# Design review: a nanobody against ribosomal protein bL28

The target was large ribosomal subunit protein bL28 from Maricaulis maris.

Target sequence: MARRCELTGTGVLTGNNVSHAQNKSRRRFLPNLCDVTLASEKLGRGFKLRVAAKALRSVDHVGGLDVYLLKARDEKLSDKALKIKRDLKKAMAA

Starting nanobody, numbered sequentially along the chain: EVQLLESGGGEVQPGGSLRLSCAASGFTFSDSGMSWYRQAPGKQREWVSVINSRGGTAYAESVKGRFTISRDNAKNTLYLQMSSLRAEDTAVYYCAKNQYGYLVGIAEYWGQGTLVTVKP

Folding the sequences together gives this model.
Amino acid sequence: MARRCELTGTGVLTGNNVSHAQNKSRRRFLPNLCDVTLASEKLGRGFKLRVAAKALRSVDHVGGLDVYLLKARDEKLSDKALKIKRDLKKAMAA
Amino acid sequence: EVQLLESGGGEVQPGGSLRLSCAASGFTFSDSGMSWYRQAPGKQREWVSVINSRGGTAYAESVKGRFTISRDNAKNTLYLQMSSLRAEDTAVYYCAKNQYGYLVGIAEYWGQGTLVTVKP
């Protein structure tokens, strides 16, 4: 499956995680992934990412991409998000 | 209903400056993240800058250091101060209301655009 949230790395609901929906004869039920640009205030730039709606709400709730990345455990982040986090930490240390 | 009206575009020489304005109505401006986008003829629309509801800003690398986004919440107006303009800055500039307060990239509403032409 190529449908992954580029922030959390979570695969889009494979294996019928939404199986509470009735009469699914094994079709994948895919939550909305949104193509968005998330801005890093510290890095001063935007990042074009395909992100699950739940992850977008989390980013907005905590106050932005920088705060989200610094609070998240590395194992909960996609490879793309980890690269941004490393760049963010590097910018903060300079 | 949300309305966004850009103004301030025009022709300038390379190295020149312009200030774009966007009059906003139909939503709580002070709670919203706002963005500028641009689209050059024959090109895809690209993000230029964002200002969040708390005043934090970010810029595309191509404009960083030359453009300044700002807002006046009392006047419900978004601004883009453009300096050191180059031919590649020629585009229609759009004001956009973001779907979320800190997020860029899901513009819910767009203005009609204002043309900036930097003469070669």

All structures and binding outcomes here were predicted by computation, and none was measured in an assay.

## Round 1

In a word, the prediction for G to N at position 56 was worse. This CDR2 glycine had only grazed the target's E41, and with asparagine the nanobody could not be placed reliably. So marginal a contact did not explain the loss, though the loop may have needed glycine's backbone freedom. The starting design remained the incumbent.

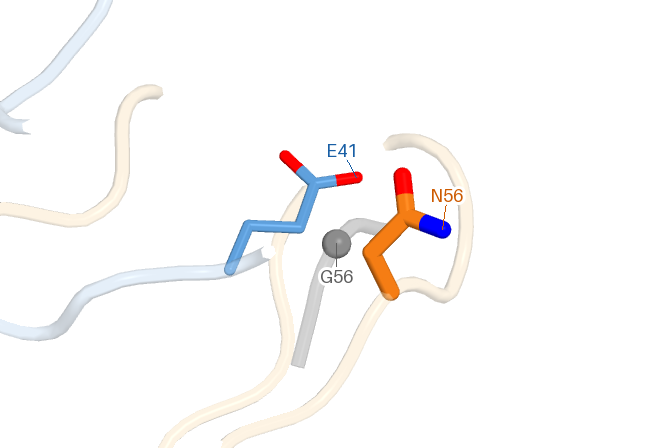
G to N at position 56 near target E41, with the old side chain in gray, the new one in orange and the target in blue. Dashes in these pictures mark polar contacts in a single prediction; only those that persist from model to model count as bonds in the text.

## Round 2

Predicted binding after G to Q at position 101, V to I at position 104 and G to S at position 105: improved. In CDR3, Q101 kept the backbone hydrogen bond to target D60, while S105 kept the backbone pairing with target T37 and added packing there. V104 had paired with T37 and lain against target A39, whereas I104 met target L38, V59 and D60.

The binder's Y100 also gained contact with target R57, and its Y59 lost a backbone bond to target G44. Isoleucine plausibly suited the hydrophobic L38 and V59, but no mutation could be credited alone. All three were carried forward.

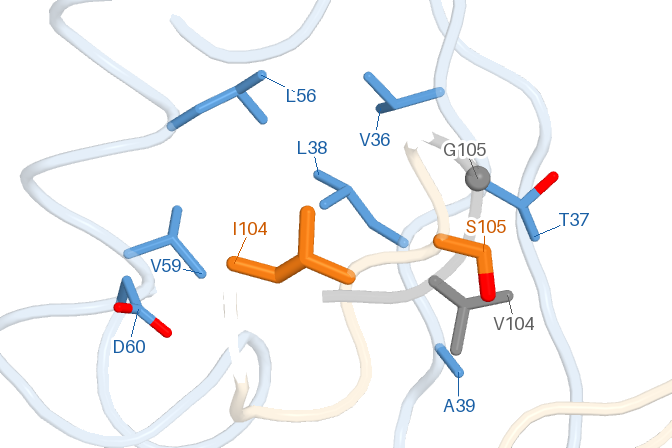
V to I at position 104 and G to S at position 105, with target T37, L38, A39, V59 and D60.

## Round 3

With Y to R at position 102, the target was predicted to find the nanobody an essentially unchanged partner. Like tyrosine, arginine bonded through its backbone to target D60 and rested against D60, G63 and G64. The aromatic ring seemed dispensable, and a positive charge near the aspartate brought no evident benefit. The incumbent kept Y102.

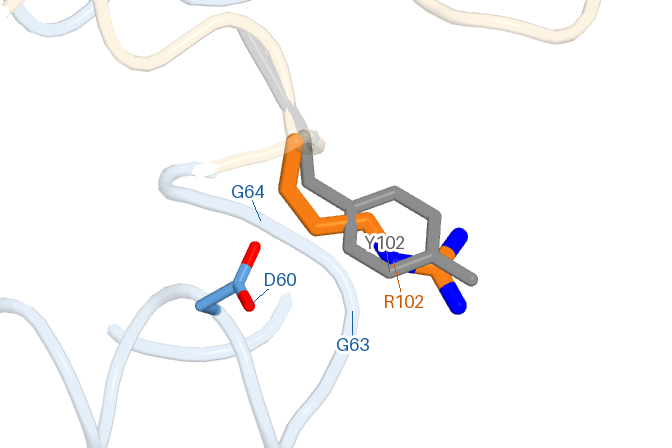
Y to R at position 102, with target D60, G63 and G64.

## Round 4

For A to G at position 58, computed binding stayed about level with the incumbent. The CDR2 alanine had leaned on target R45, while glycine only brushed target A39. The methyl group's contact apparently contributed little, and the mutation was not adopted.

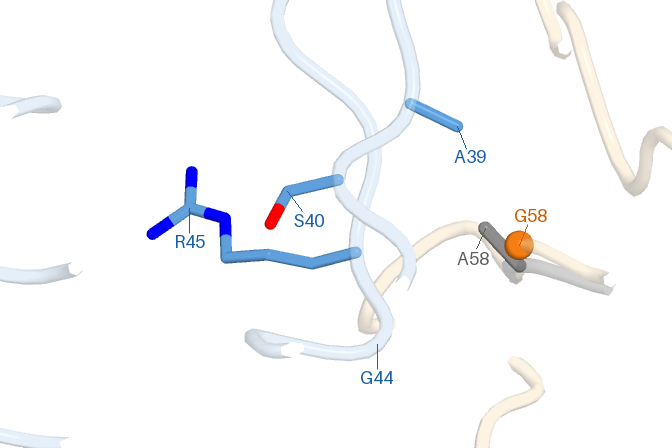
A to G at position 58, with target A39, S40, G44 and R45.

## Round 5

When Y to D at position 100 was introduced, predicted binding was greatly weakened. The CDR3 tyrosine had covered L56, R57 and D60 on the target's helix, and the aspartate variant had no dependable placement. Losing the broad ring was a likely cause, perhaps compounded by a negative charge close to D60. Y100 stayed.

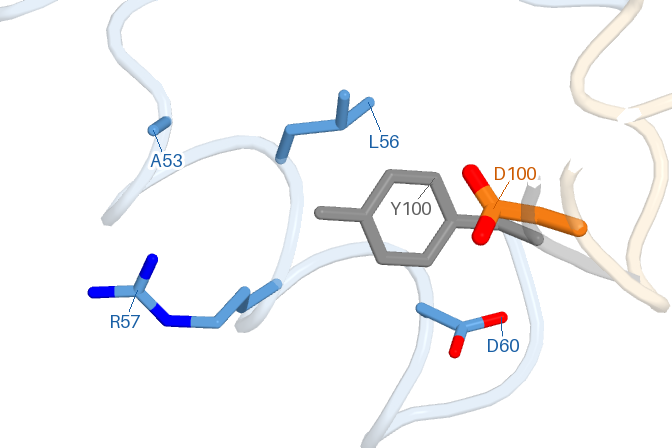
Y to D at position 100, with target A53, L56, R57 and D60.

## Round 6

In short, Y to D at position 100 with S to K at position 105 was predicted to be far worse. The incumbent's Y100 had lain on the target helix and its S105 had paired with target T37, but the variant gave no trustworthy complex. Lysine thus failed to rescue the aspartate, which had been very damaging alone, and its own effect remained unknown. Neither was kept.

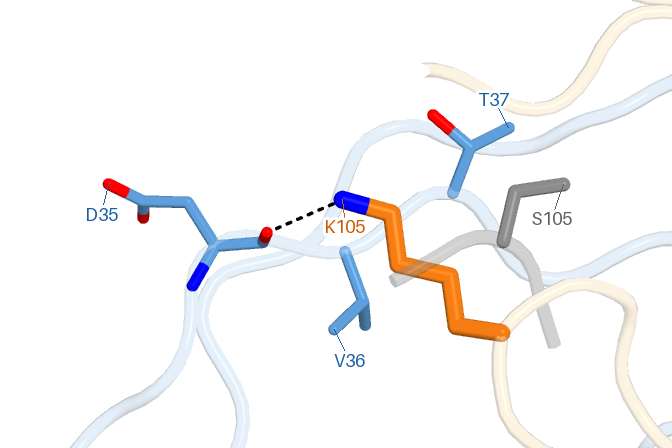
S to K at position 105, with target D35, V36 and T37.

## Round 7

Modelled binding after G to A at position 33, Q to S at position 101 and I to V at position 104: reduced. Position 33, in CDR1, made no consistent target contact either way, and S101 preserved the backbone bond to target D60. Valine gave up isoleucine's packing on target L38, V59 and D60 and merely skimmed T37.

The binder's I106 also lost target C34, although its N52 and Y59 gained hydrogen bonds to target E41 and G44, respectively. Poorer hydrophobic packing was a reasonable explanation, but the mutations were not separated. The incumbent stood.

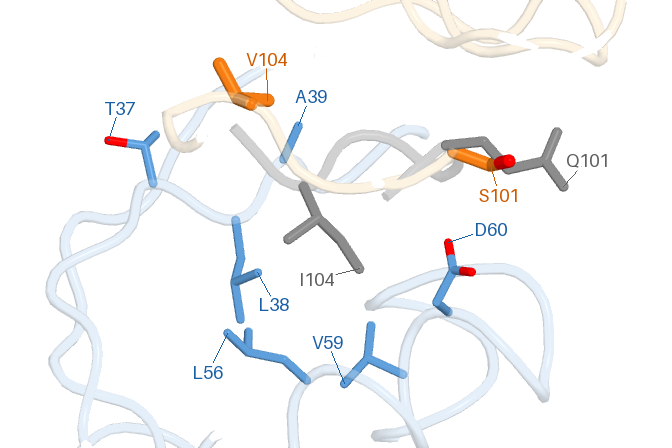
I to V at position 104 and Q to S at position 101, with target T37, L38, V59 and D60.

## Round 8

With A to L at position 58, the nanobody was predicted to be a looser partner. Leucine reached target A39 and G44 as well as alanine's neighbour R45, and the binder's N52 gained a hydrogen bond to target E41. However, the framework residue W47 lost target T37 and G46, and the binder's I104 lost target D60. The extra bulk may have nudged the nanobody off more useful contacts, and A58 was retained.

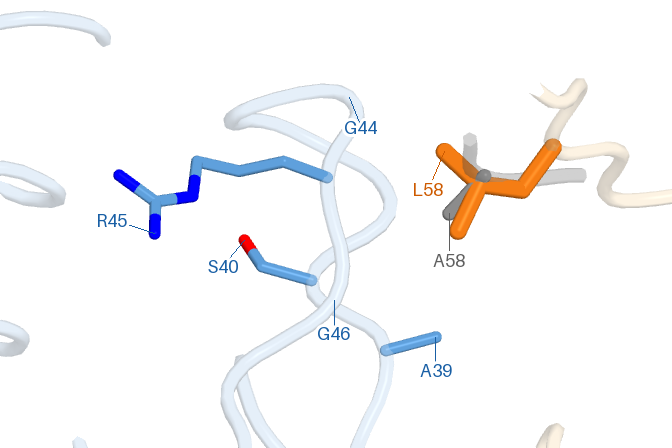
A to L at position 58, with target A39, G44, R45 and G46.

## Round 9

For I to Y at position 104, computed binding deteriorated sharply relative to the incumbent. Isoleucine had fitted against target L38, V59 and D60, where strand and helix lie together, and tyrosine left no convincing arrangement. Its long, rigid ring was probably too large for that space. I104 stayed.

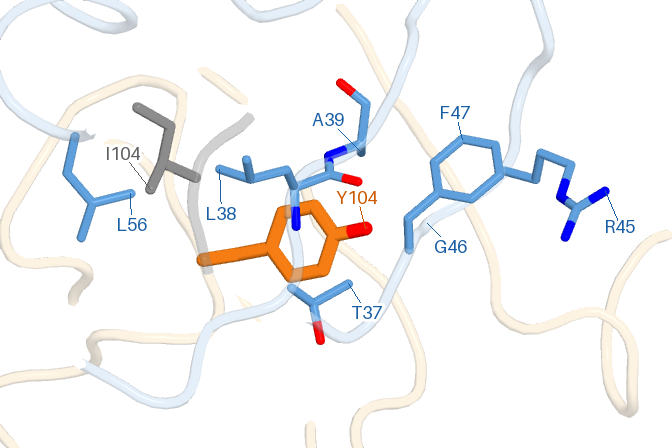
I to Y at position 104, laid onto the incumbent's pose, with target T37, L38, A39, F47 and L56.

## Round 10

When L to N at position 103 and I to W at position 104 were introduced, predicted binding was weakened. L103 had paired its backbone with target A39 and packed against A39 and E41, next to the hydrophobic contacts of I104. The variant could not be positioned with confidence. Either the polar asparagine or the bulky tryptophan could have been responsible, and both were dropped.

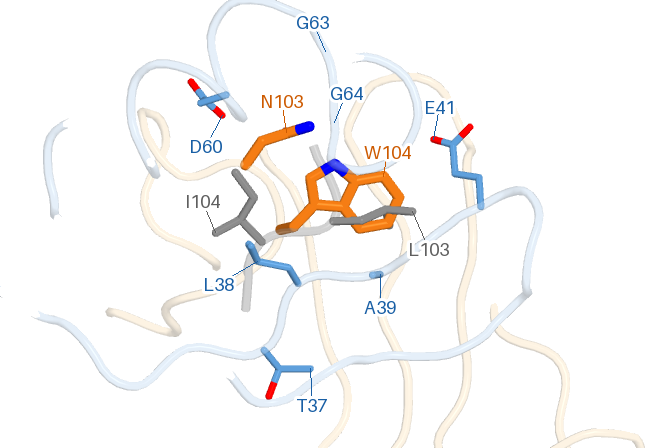
L to N at position 103 and I to W at position 104, with target L38, A39, E41 and D60.

## Round 11

The one-word prediction for Y to S at position 102 was better. Serine gave up the ring's packing on target D60, G63 and G64, kept the backbone bond to D60 and added a side-chain hydrogen bond to it. That bond, the smaller size or both may have helped. S102 became part of the incumbent.

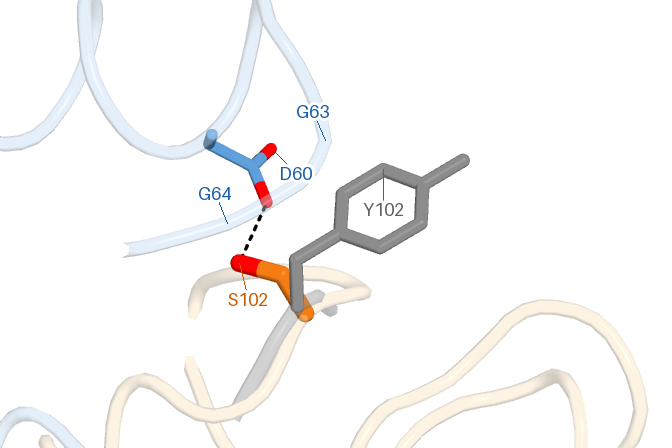
Y to S at position 102, with target D60, G63 and G64.

## Round 12

Predicted binding after S to P at position 105: reduced. Proline still touched target T37 but lost the backbone pairing, as might be expected of a residue with no amide hydrogen. The binder's Y100 also came away from target L56 and R57, and its I106 from target C34.

A new salt bridge from binder R54 to target E41 and a backbone bond from binder Y59 to target G44 evidently did not compensate. S105 was retained.

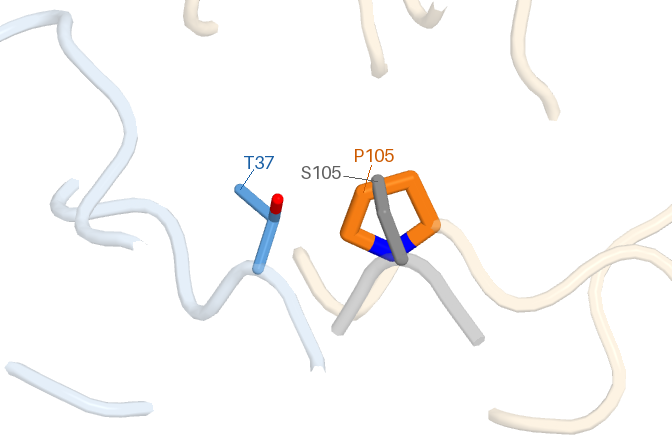
S to P at position 105, with target T37.

## Round 13

With I to V at position 106, the target was expected to find the nanobody a looser partner. Isoleucine had spanned C34 and V36 on the target's strand, while valine reached only V36. The extra carbon seemed necessary to cover this hydrophobic patch, and I106 stayed.

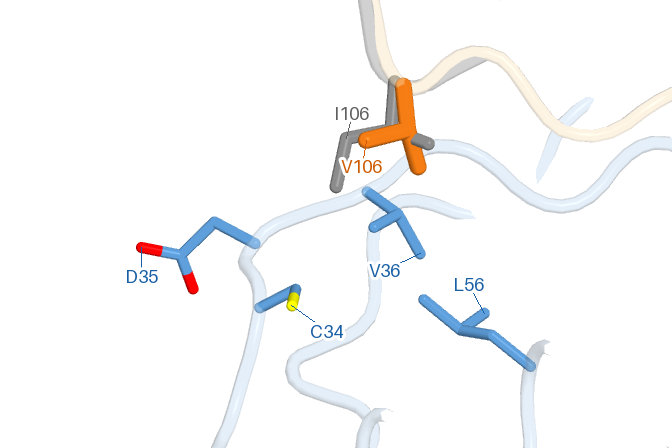
I to V at position 106, with target C34, D35, V36 and L56.

## Round 14

For Y to I at position 100, modelled binding fell far below the incumbent's. Tyrosine's contacts with target L56, R57 and D60 gave way to an uncertain placement. Since both isoleucine and aspartate fared badly, the helix appeared to need tyrosine's reach or flat aromatic face, which hydrophobicity alone could not replace. The mutation was discarded.

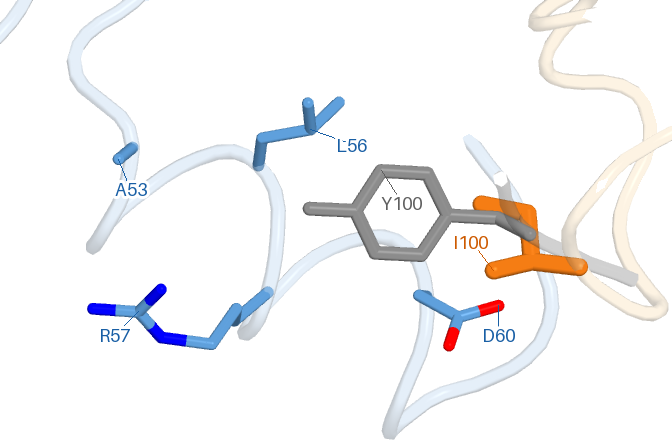
Y to I at position 100, with target A53, L56, R57 and D60.

## Round 15

When L to F at position 103, I to P at position 104 and S to D at position 105 were introduced, predicted binding was severely weakened. This stretch had paired with target A39 and T37 and packed against L38 and V59, and no reliable complex remained. Added bulk, a constrained backbone or the new charge could each have disturbed it. None was carried forward.

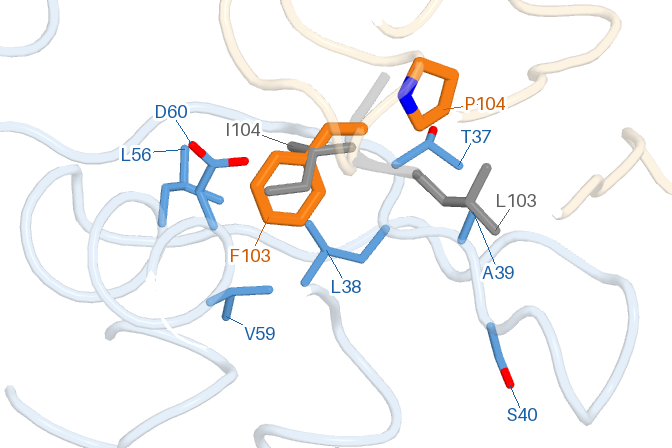
L to F at position 103 and I to P at position 104, with target T37, L38, A39, V59 and D60.

## Round 16

In short, N to S at position 52 with S to A at position 102 was predicted to be far better. In CDR2, N52 had scarcely reached target E41, and serine made no lasting contact. A102 kept the backbone bond to target D60 and replaced serine's side-chain bond with packing, while the binder's A58 lost target R45.

These modest changes did not explain so large a gain, and neither mutation was tested alone. They did suggest that the hydroxyl at position 102 was dispensable. Both entered the incumbent.

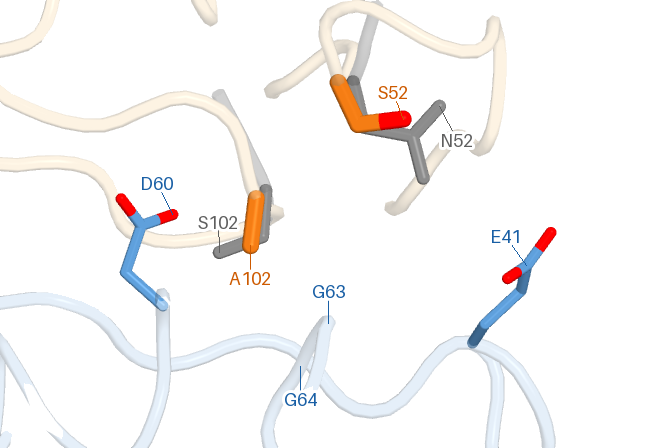
S to A at position 102 and N to S at position 52, with target E41, D60, G63 and G64.

## Round 17

Computed binding after S to D at position 105: greatly reduced. Serine had paired its backbone with target T37, and the aspartate variant found no credible placement. Aspartate can form the same backbone bond, so the cost probably lay in holding a larger, charged group against the strand. The incumbent was unchanged.

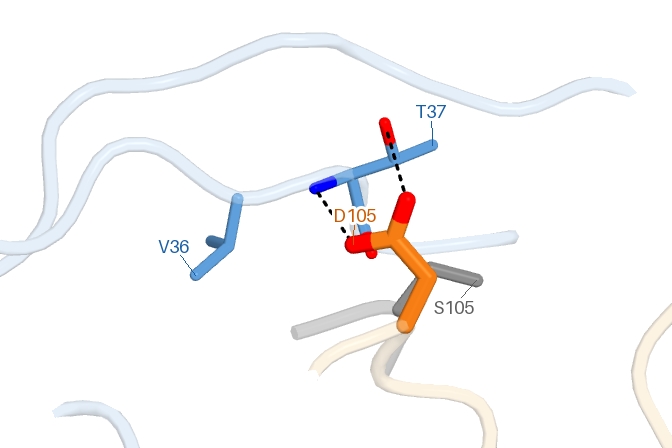
S to D at position 105, with target V36 and T37.

## The final design and what the target wants

The best design came from round 16 and was predicted to bind far better than the start. It carried N to S at position 52, G to Q at position 101, Y to A at position 102, V to I at position 104 and G to S at position 105, and its interface was modelled with confidence.

Final sequence: EVQLLESGGGEVQPGGSLRLSCAASGFTFSDSGMSWYRQAPGKQREWVSVISSRGGTAYAESVKGRFTISRDNAKNTLYLQMSSLRAEDTAVYYCAKNQYQALISIAEYWGQGTLVTVKP

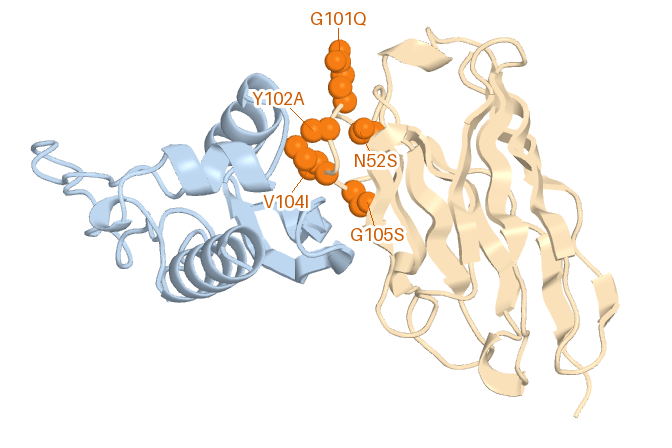
The whole final complex, with the target in pale blue, the binder in pale orange and the side chains that differ from the start as orange spheres.

The predictions favored a CDR3 that engaged the target's helix and strand together. On the helix, they favored tyrosine at position 100 across target L56, R57 and D60, backbone bonds from positions 101 and 102 to D60, and a small side chain at 102. Along the strand, they favored backbone pairing of binder L103 with target A39 and of a small, neutral residue at 105 with target T37. Isoleucine did best at 104, against target L38 and V59, and at 106, against target C34 and V36. From the framework, W47 added packing on target T37 and G46, and K64 bonded to the backbone of target G44.

The predictions argued against aspartate or isoleucine at binder position 100, large aromatics at 104, proline or aspartate at 105 and a shorter side chain at 106. In CDR2 they favored keeping G56 and a small residue at 58. New polar contacts to target E41 or G44 did not offset lost CDR3 packing in any variant that made that trade.